# Substitutions at a Three-Helix Interface: A Worked Example on a Phage Head-Tail Adaptor

The target was a putative phage head-tail adaptor, and the binder was a minibinder of 65 residues. The structures and the effects on binding described here were all computed by a structure prediction model; none was measured in a laboratory.

Target sequence: MDTSRAPSFSVMGIIKKDNGIGGHIEKEEELFKIQGYLDLLTGDETNTNNAFIQESSHILISDYREDISNKNWIIDSKNNRYNIVLVDDPVSMHNHLEIYLKFIGEHNV

Starting binder sequence: QEKLTEEEAERLKERARELLKDFPDNKIIRGYFNYLMEVVDSGKASKKETLRDFRRFVRLIERAQ

Predicted structure:
Amino acid sequence: MDTSRAPSFSVMGIIKKDNGIGGHIEKEEELFKIQGYLDLLTGDETNTNNAFIQESSHILISDYREDISNKNWIIDSKNNRYNIVLVDDPVSMHNHLEIYLKFIGEHNV
Amino acid sequence: QEKLTEEEAERLKERARELLKDFPDNKIIRGYFNYLMEVVDSGKASKKETLRDFRRFVRLIERAQ
Repeated sequence: MDTSRAPSFSVMGIIKKDNGIGGHIEKEEELFKIQGYLDLLTGDETNTNNAFIQESSHILISDYREDISNKNWIIDSKNNRYNIVLVDDPVSMHNHLEIYLKFIGEHNV
Repeated sequence: QEKLTEEEAERLKERARELLKDFPDNKIIRGYFNYLMEVVDSGKASKKETLRDFRRFVRLIERAQ
């Protein structure tokens, strides 16, 4: 049962498929969707010694899960792409994720 | 370096509880709330870090309205 009205986001990844002749092709696919709250990072939040956070433009706060990493990227409902800079499970508590994002622009480009 | 005083910590926790009351079934907000309570109770984080986390919790509440 969905107990959250949080916005939904596509989590994208690269899938490697055999071409049948000893090589591979790569496809970009939606792996799954997550719910979360997307927000701009402020100067206060990026003024840290953490270089990954300094490079980030946005943060996505979501429920905890193990299958999102910086190899993935995010597409929002307006078809904007964000690259994942860092996936943080604060204090390793498994309560929520803080996903630091870099805004790239419209996905079709 | 600087830590929250016990009084400051209790005021922050009470305020967070007040904000949570309107979102009893929101798993994302409740998860962040639980994290915030543990950070405050542990006493390990600086005042600056804790207040930044609290401000983020407030913005999360605003987004969920």

In the starting model, the binder met the target through one loop and two helices. The loop lay near the target's N-terminal segment, where the backbone of binder Asp25 hydrogen-bonded to target Thr3 and the side chain of binder Asn26 hydrogen-bonded to target Tyr37. From helix 2, Ile28 rested against a patch that included target Tyr37 and Ile61, Lys27 paired with target Asp63, and Tyr32 and Tyr35 reached target His96. From helix 3, Leu60 also covered Tyr37 and Ile61, while three arginines faced target acids: Arg56 paired with Glu45 and Glu98, and Arg59 and Arg63 with Asp39. The site was therefore part greasy, part acidic. Each trial below is compared with the current lead, which at the outset was this starting design.

1. Trial 1 tested N26L, in the loop just before helix 2. The predicted effect was negative, and the starting design remained the current lead. Asn26 had hydrogen-bonded to target Tyr37, whereas Leu26 only grazed that residue. Nearby, Ile28 lost its contact with target Gln35, and Arg56 lost its packing on Ile59 and Ile61. A likely reason is that leucine, being nonpolar, could not replace the hydrogen bond.

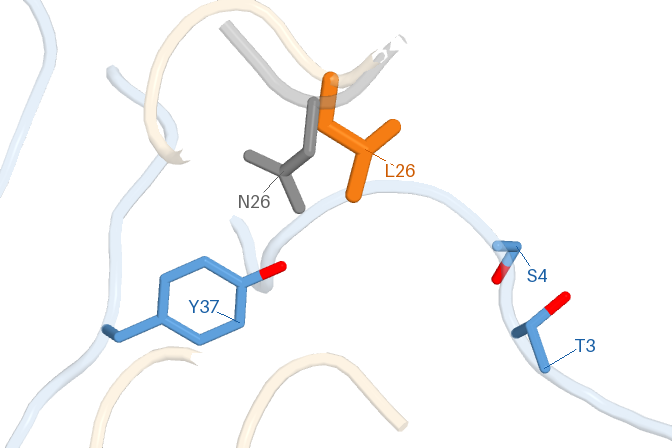
Close-up of N26L, with the old side chain in gray, the new one in orange and target residues Thr3, Ser4 and Tyr37 in blue. The close-ups each come from a single predicted structure, whose polar contacts are dashed; the text goes by what most predictions agree on, which may be fewer bonds.

2. Trial 2 tested N26D at the same loop position. This substitution was predicted to be helpful, and the N26D design became the current lead. The side chain of Asp26 kept the hydrogen bond to target Tyr37 and added others to Ser4 and to the backbone of Arg5. Around it, Lys27 formed a backbone-to-backbone hydrogen bond with Thr3, Ile28 touched Ser4, and Ile29 reached Tyr37. Two contacts were lost, Arg52 with Glu45 and Arg56 with Ile61. The gain probably reflects how well a short, acidic side chain suited this polar corner.

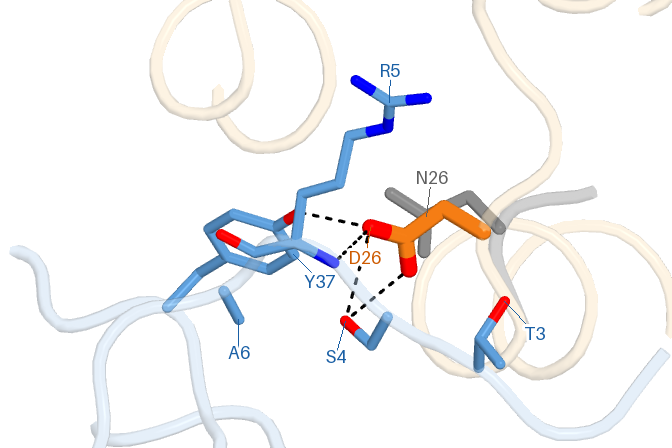
Close-up of N26D beside target residues Thr3, Ser4, Arg5, Ala6 and Tyr37.

3. Trial 3 tested P24Q/E38Q/R56E, which changed the loop, helix 2 and helix 3 together. The design was predicted to fall far below the current lead, so N26D stayed in place. Pro24 had made no lasting contact, Glu38 had rested on target Met93, and Arg56 had paired with Glu45 and Glu98 while touching Ile59. The model gave no reliable placement for the new chain, so its contacts cannot be read. Putting a negative charge at position 56, opposite two target acids, is a plausible cause, but the trial did not separate the three substitutions.

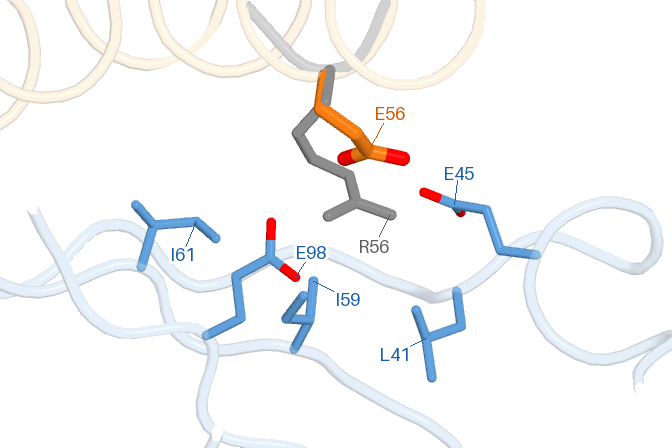
Close-up of R56E, the variant laid onto the earlier design's pose, with target residues Leu41, Glu45, Ile59, Ile61 and Glu98.

4. Trial 4 tested R59E, on helix 3. It was predicted to be harmful, and the current lead did not change. Arg59 had formed salt bridges with target Asp39 and Glu45; Glu59 sat near the same two residues with a matching negative charge. Arg56 gained packing on Ile61, which evidently did not compensate. Repulsion in place of attraction is the simplest inference.

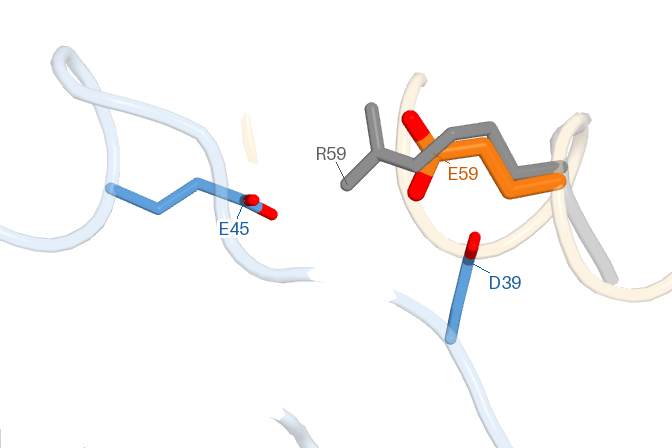
Close-up of R59E facing target residues Asp39 and Glu45.

5. Trial 5 tested R56H, one helical turn before position 59. The predicted effect was strongly negative, and the current lead was kept. Arg56 had bridged to target Glu45 and Glu98 and packed on Ile59. His56 kept only a hydrogen bond to Glu45, with packing on Ile61 instead. Tyr35, on helix 2, also lost its contacts with Met93 and Asn95. Histidine is shorter than arginine and less reliably charged, which may explain why it served this acidic region poorly.

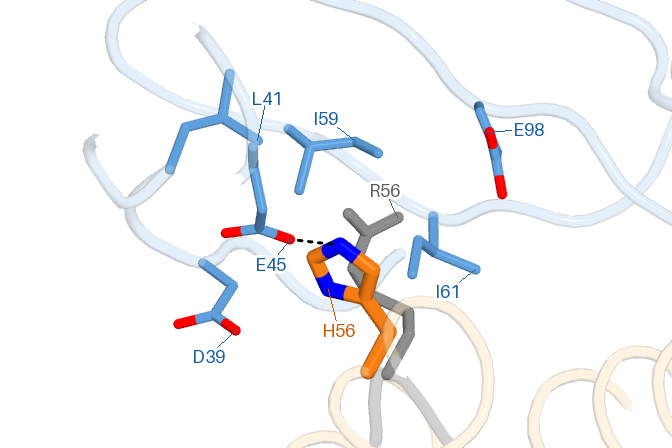
Close-up of R56H with target residues Asp39, Leu41, Glu45, Ile59, Ile61 and Glu98.

6. Trial 6 tested D26A, returning to the loop position changed in trial 2. The variant was predicted to score below the current lead, which therefore kept Asp26. The hydrogen bonds from Asp26 to target Ser4, Tyr37 and the Arg5 backbone all disappeared, leaving Ala26 with a faint touch on Thr3. The neighboring contacts of Lys27 with Thr3, Ile28 with Ser4 and Ile29 with Tyr37 went too. Alanine has no polar side-chain group, so the loss of hydrogen bonding is a reasonable explanation.

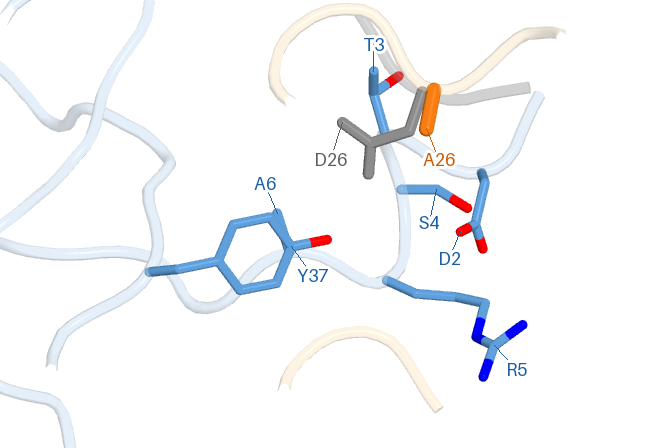
Close-up of D26A with target residues Asp2, Thr3, Ser4, Arg5, Ala6 and Tyr37.

7. Trial 7 tested R55F, on helix 3. It was predicted to be harmless, with almost no change in either direction, and the current lead stayed as it was. Arg55 had formed a salt bridge with target Asp44, while Phe55 made no lasting contact. Arg52 gained packing on Glu45, and Tyr35 lost its contact with Asn95. The salt bridge from position 55 apparently contributed little.

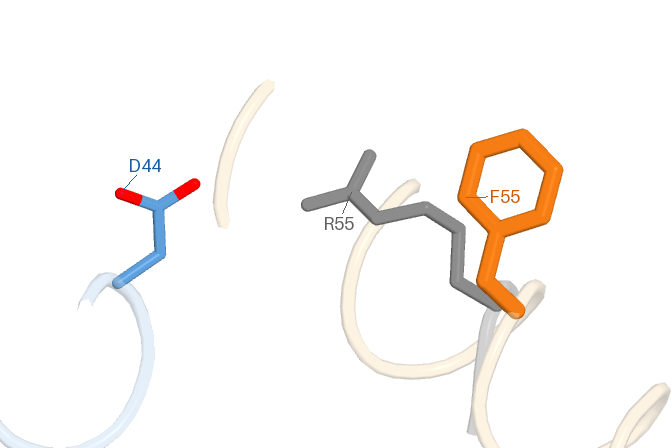
Close-up of R55F near target residue Asp44.

8. Trial 8 tested I28G, at the start of helix 2. The predicted effect was negative, and large; the current lead kept its isoleucine. Ile28 had touched target Ser4, Gln35, Tyr37, Ile61, Ser62 and Asp63, more target residues than most positions reached. No dependable pose emerged for the glycine variant, so its new contacts are unknown. Glycine has no side chain to cover that patch, which probably left a substantial gap.

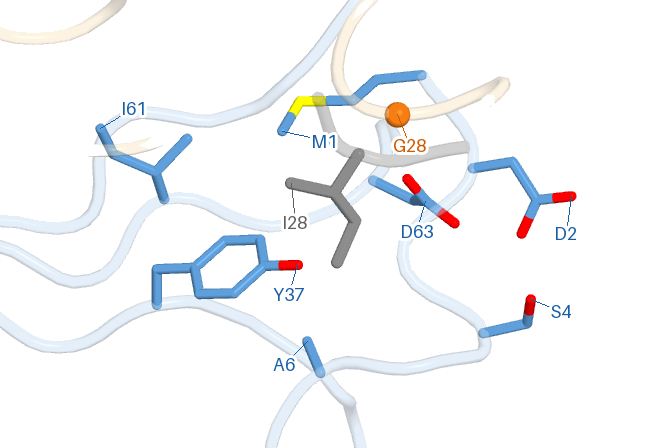
Close-up of I28G with target residues Met1, Asp2, Ser4, Ala6, Tyr37, Ile61 and Asp63.

9. Trial 9 tested V39A/R55Q/L60H, one substitution on helix 2 and two on helix 3. Together they were predicted to score far below the current lead, which remained unchanged. Val39 had made only slight contact with target Met93, Arg55 had paired with Asp44, and Leu60 had packed on Tyr37 and Ile61. The model could not place the variant with confidence. A polar histidine replacing a greasy leucine is one possible cause, yet the substitutions were not tested apart, and blame cannot be assigned.

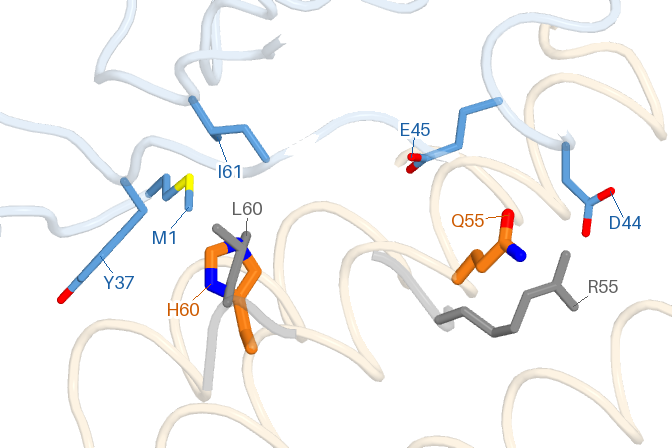
Close-up of L60H and R55Q with target residues Met1, Tyr37, Asp44, Glu45 and Ile61.

10. Trial 10 tested R63Q, near the end of helix 3. The predicted effect was positive, and N26D/R63Q became the current lead. Gln63 repeated what Arg63 had been doing: it packed on target Tyr37 and hydrogen-bonded to the backbone of Leu38. Elsewhere, Tyr35 exchanged Asn95 for Val91, Arg52 packed on Glu45, and Asp25 came near the like-charged Asp2. These contacts do not clearly explain the improvement, though they show that position 63 did not need a positive charge for its local role.

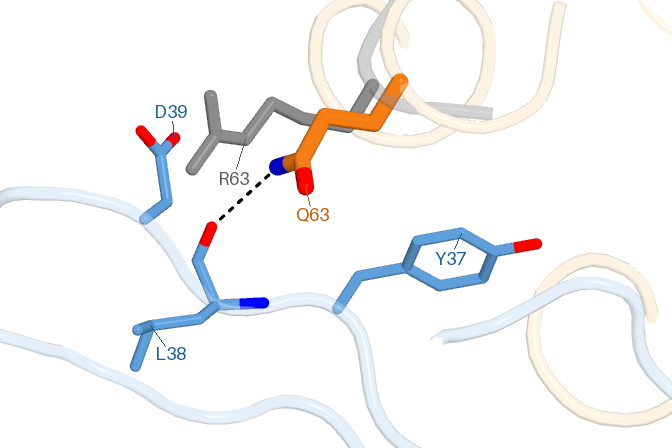
Close-up of R63Q with target residues Tyr37, Leu38 and Asp39.

11. Trial 11 tested G31N, on helix 2. This substitution was predicted to be helpful, and N26D/R63Q/G31N became the current lead. Gly31 had only skimmed target Asn95 and His96; the side chain of Asn31 hydrogen-bonded to Asp63. Arg56 also gained packing on Ile61, while Ile28 lost Ser62 and Asp63, and Tyr32 lost Ile61. The benefit may come from supplying a polar side chain where glycine had none.

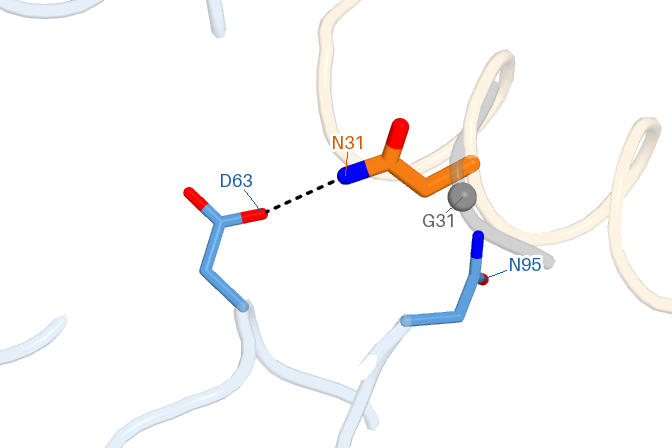
Close-up of G31N with target residues Asp63 and Asn95.

12. Trial 12 tested E38Q alone, on helix 2. The variant was predicted to perform about as well as the current lead, and it was not carried forward. Both Glu38 and Gln38 packed on target Met93. The two side chains are similar in size, and the negative charge seems to have mattered little beside an uncharged methionine. This also makes E38Q an unlikely main cause of the failure in trial 3.

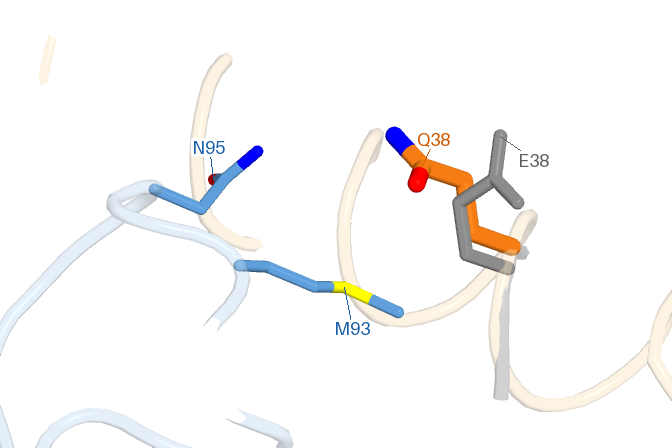
Close-up of E38Q with target residues Met93 and Asn95.

13. Trial 13 tested I28E, at the position emptied in trial 8. It was predicted to be severely harmful, and the current lead retained Ile28. That isoleucine had been resting on target Ser4, Gln35, Tyr37 and Ile61. With Glu28, no trustworthy pose was obtained. A charged side chain is a poor match for a patch containing Tyr37 and Ile61, which is probably part of the reason.

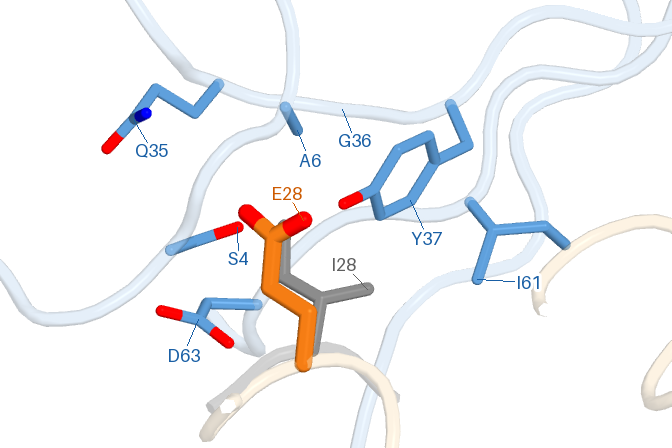
Close-up of I28E, the variant laid onto the earlier design's pose, with target residues Ser4, Ala6, Gln35, Gly36, Tyr37, Ile61 and Asp63.

14. Trial 14 tested L60M, on helix 3. No meaningful change was predicted, and the current lead kept Leu60. Leucine and methionine both packed on target Tyr37 and Ile61. Small gains appeared elsewhere, with Asn31 on Asn95, Tyr32 on Ile61 and Arg56 on Ile59. Both side chains are nonpolar and of similar size, which fits their near equivalence.

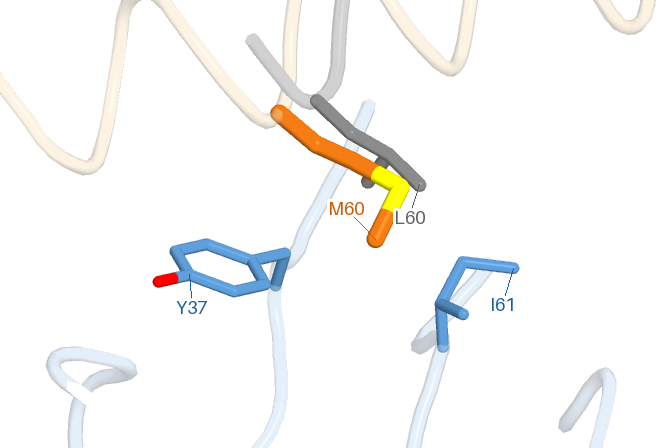
Close-up of L60M with target residues Tyr37 and Ile61.

15. Trial 15 tested D25S/E38G/A64P, spread over the loop, helix 2 and helix 3. The combination was predicted to score far below the current lead, which was left unaltered. Asp25 had barely met target Thr3, Glu38 had packed on Met93, and Ala64 had packed on Tyr37. None of the three replacements kept a lasting contact. Proline often disrupts helices, so A64P is a reasonable suspect, but nothing here isolates it.

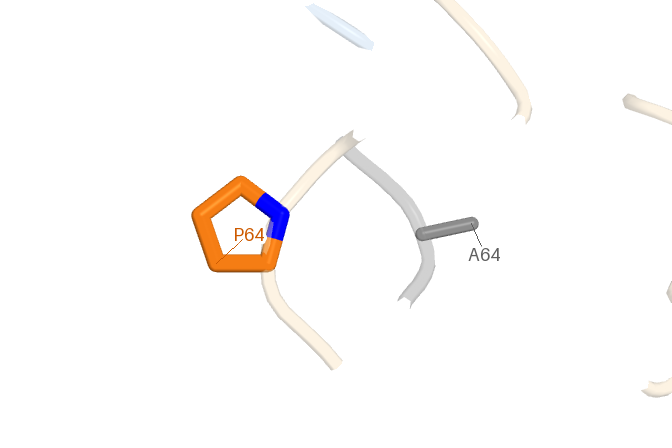
Close-up of A64P, the old binder laid onto the new pose, with no target residue close enough to be drawn.

16. Trial 16 tested P24Q/I29L/L60M, in the loop, helix 2 and helix 3. The predicted effect was positive, and all three substitutions joined the current lead. Gln24 made no lasting contact, Leu29 still packed on target Tyr37, and Met60 still covered Tyr37 and Ile61. The loop gained more: Phe23 packed on Arg5, while Asp25 paired with Arg5 and hydrogen-bonded through its backbone to Thr3. Arg55 lost its salt bridge with Asp44, and Asp53 moved away from the like-charged Glu98. L60M alone had made little difference, so the gain probably needed P24Q, I29L or the combination; the trial cannot say which.

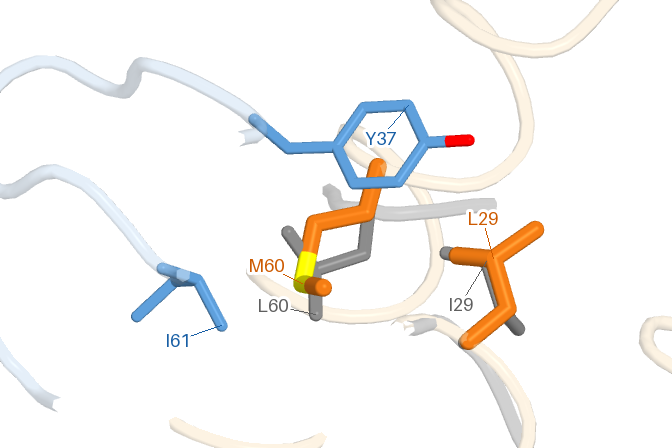
Close-up of L60M and I29L with target residues Tyr37 and Ile61.

The best design overall was this last lead, N26D/R63Q/G31N/P24Q/I29L/L60M, predicted to bind far better than the starting design.

Final binder sequence: QEKLTEEEAERLKERARELLKDFQDDKILRNYFNYLMEVVDSGKASKKETLRDFRRFVRMIEQAQ

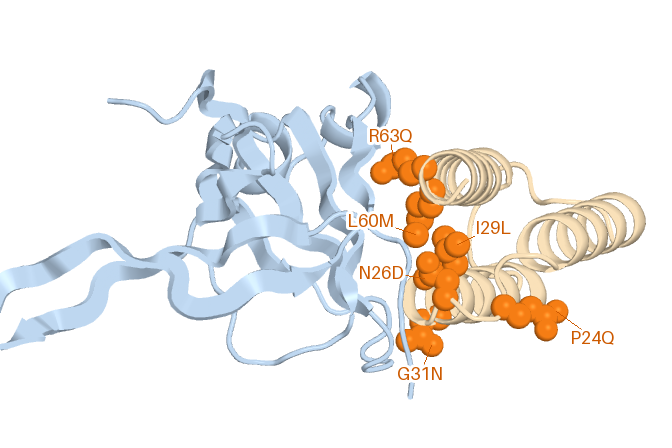
The whole final complex, with the target in pale blue, the binder in pale orange and the side chains that differ from the start as orange spheres.

**What this target wants from a binder**

The predictions favor a binder that matches each part of the site in kind. At position 26, facing target Ser4, Arg5 and Tyr37, they favor aspartate: asparagine ranked lower, and leucine and alanine each lost to the lead of their time. At position 28, they favor a greasy side chain such as isoleucine against Tyr37 and Ile61, since glycine and glutamate both failed badly. Position 60 covers the same two residues and accepted leucine or methionine; histidine was tried there only within a failed combination.

Opposite the target's acids Asp39 and Glu45, arginine is favored at positions 56 and 59. Histidine was a poor substitute at 56, and glutamate was harmful at 59. Glutamate at 56 also looks unwise, though it was tested only alongside other substitutions. Not every arginine mattered: phenylalanine was tolerated at 55, and glutamine was preferred at 63, for reasons the contacts leave unclear.

At position 31, asparagine was favored over glycine, and in the final model it hydrogen-bonded to the backbone of Asn95. Position 38 accepted glutamate or glutamine against Met93. The separate effects of positions 24 and 29 remain unresolved. Lys27, Tyr32 and Tyr35 also make contacts in the final model, but they were never varied, so their importance is untested.

The main things to avoid are negative charge facing Asp39 and Glu45, loss of the greasy side chain at 28, and loss of the polar one at 26. Proline within helix 3 is a reasonable further caution, but not an established one.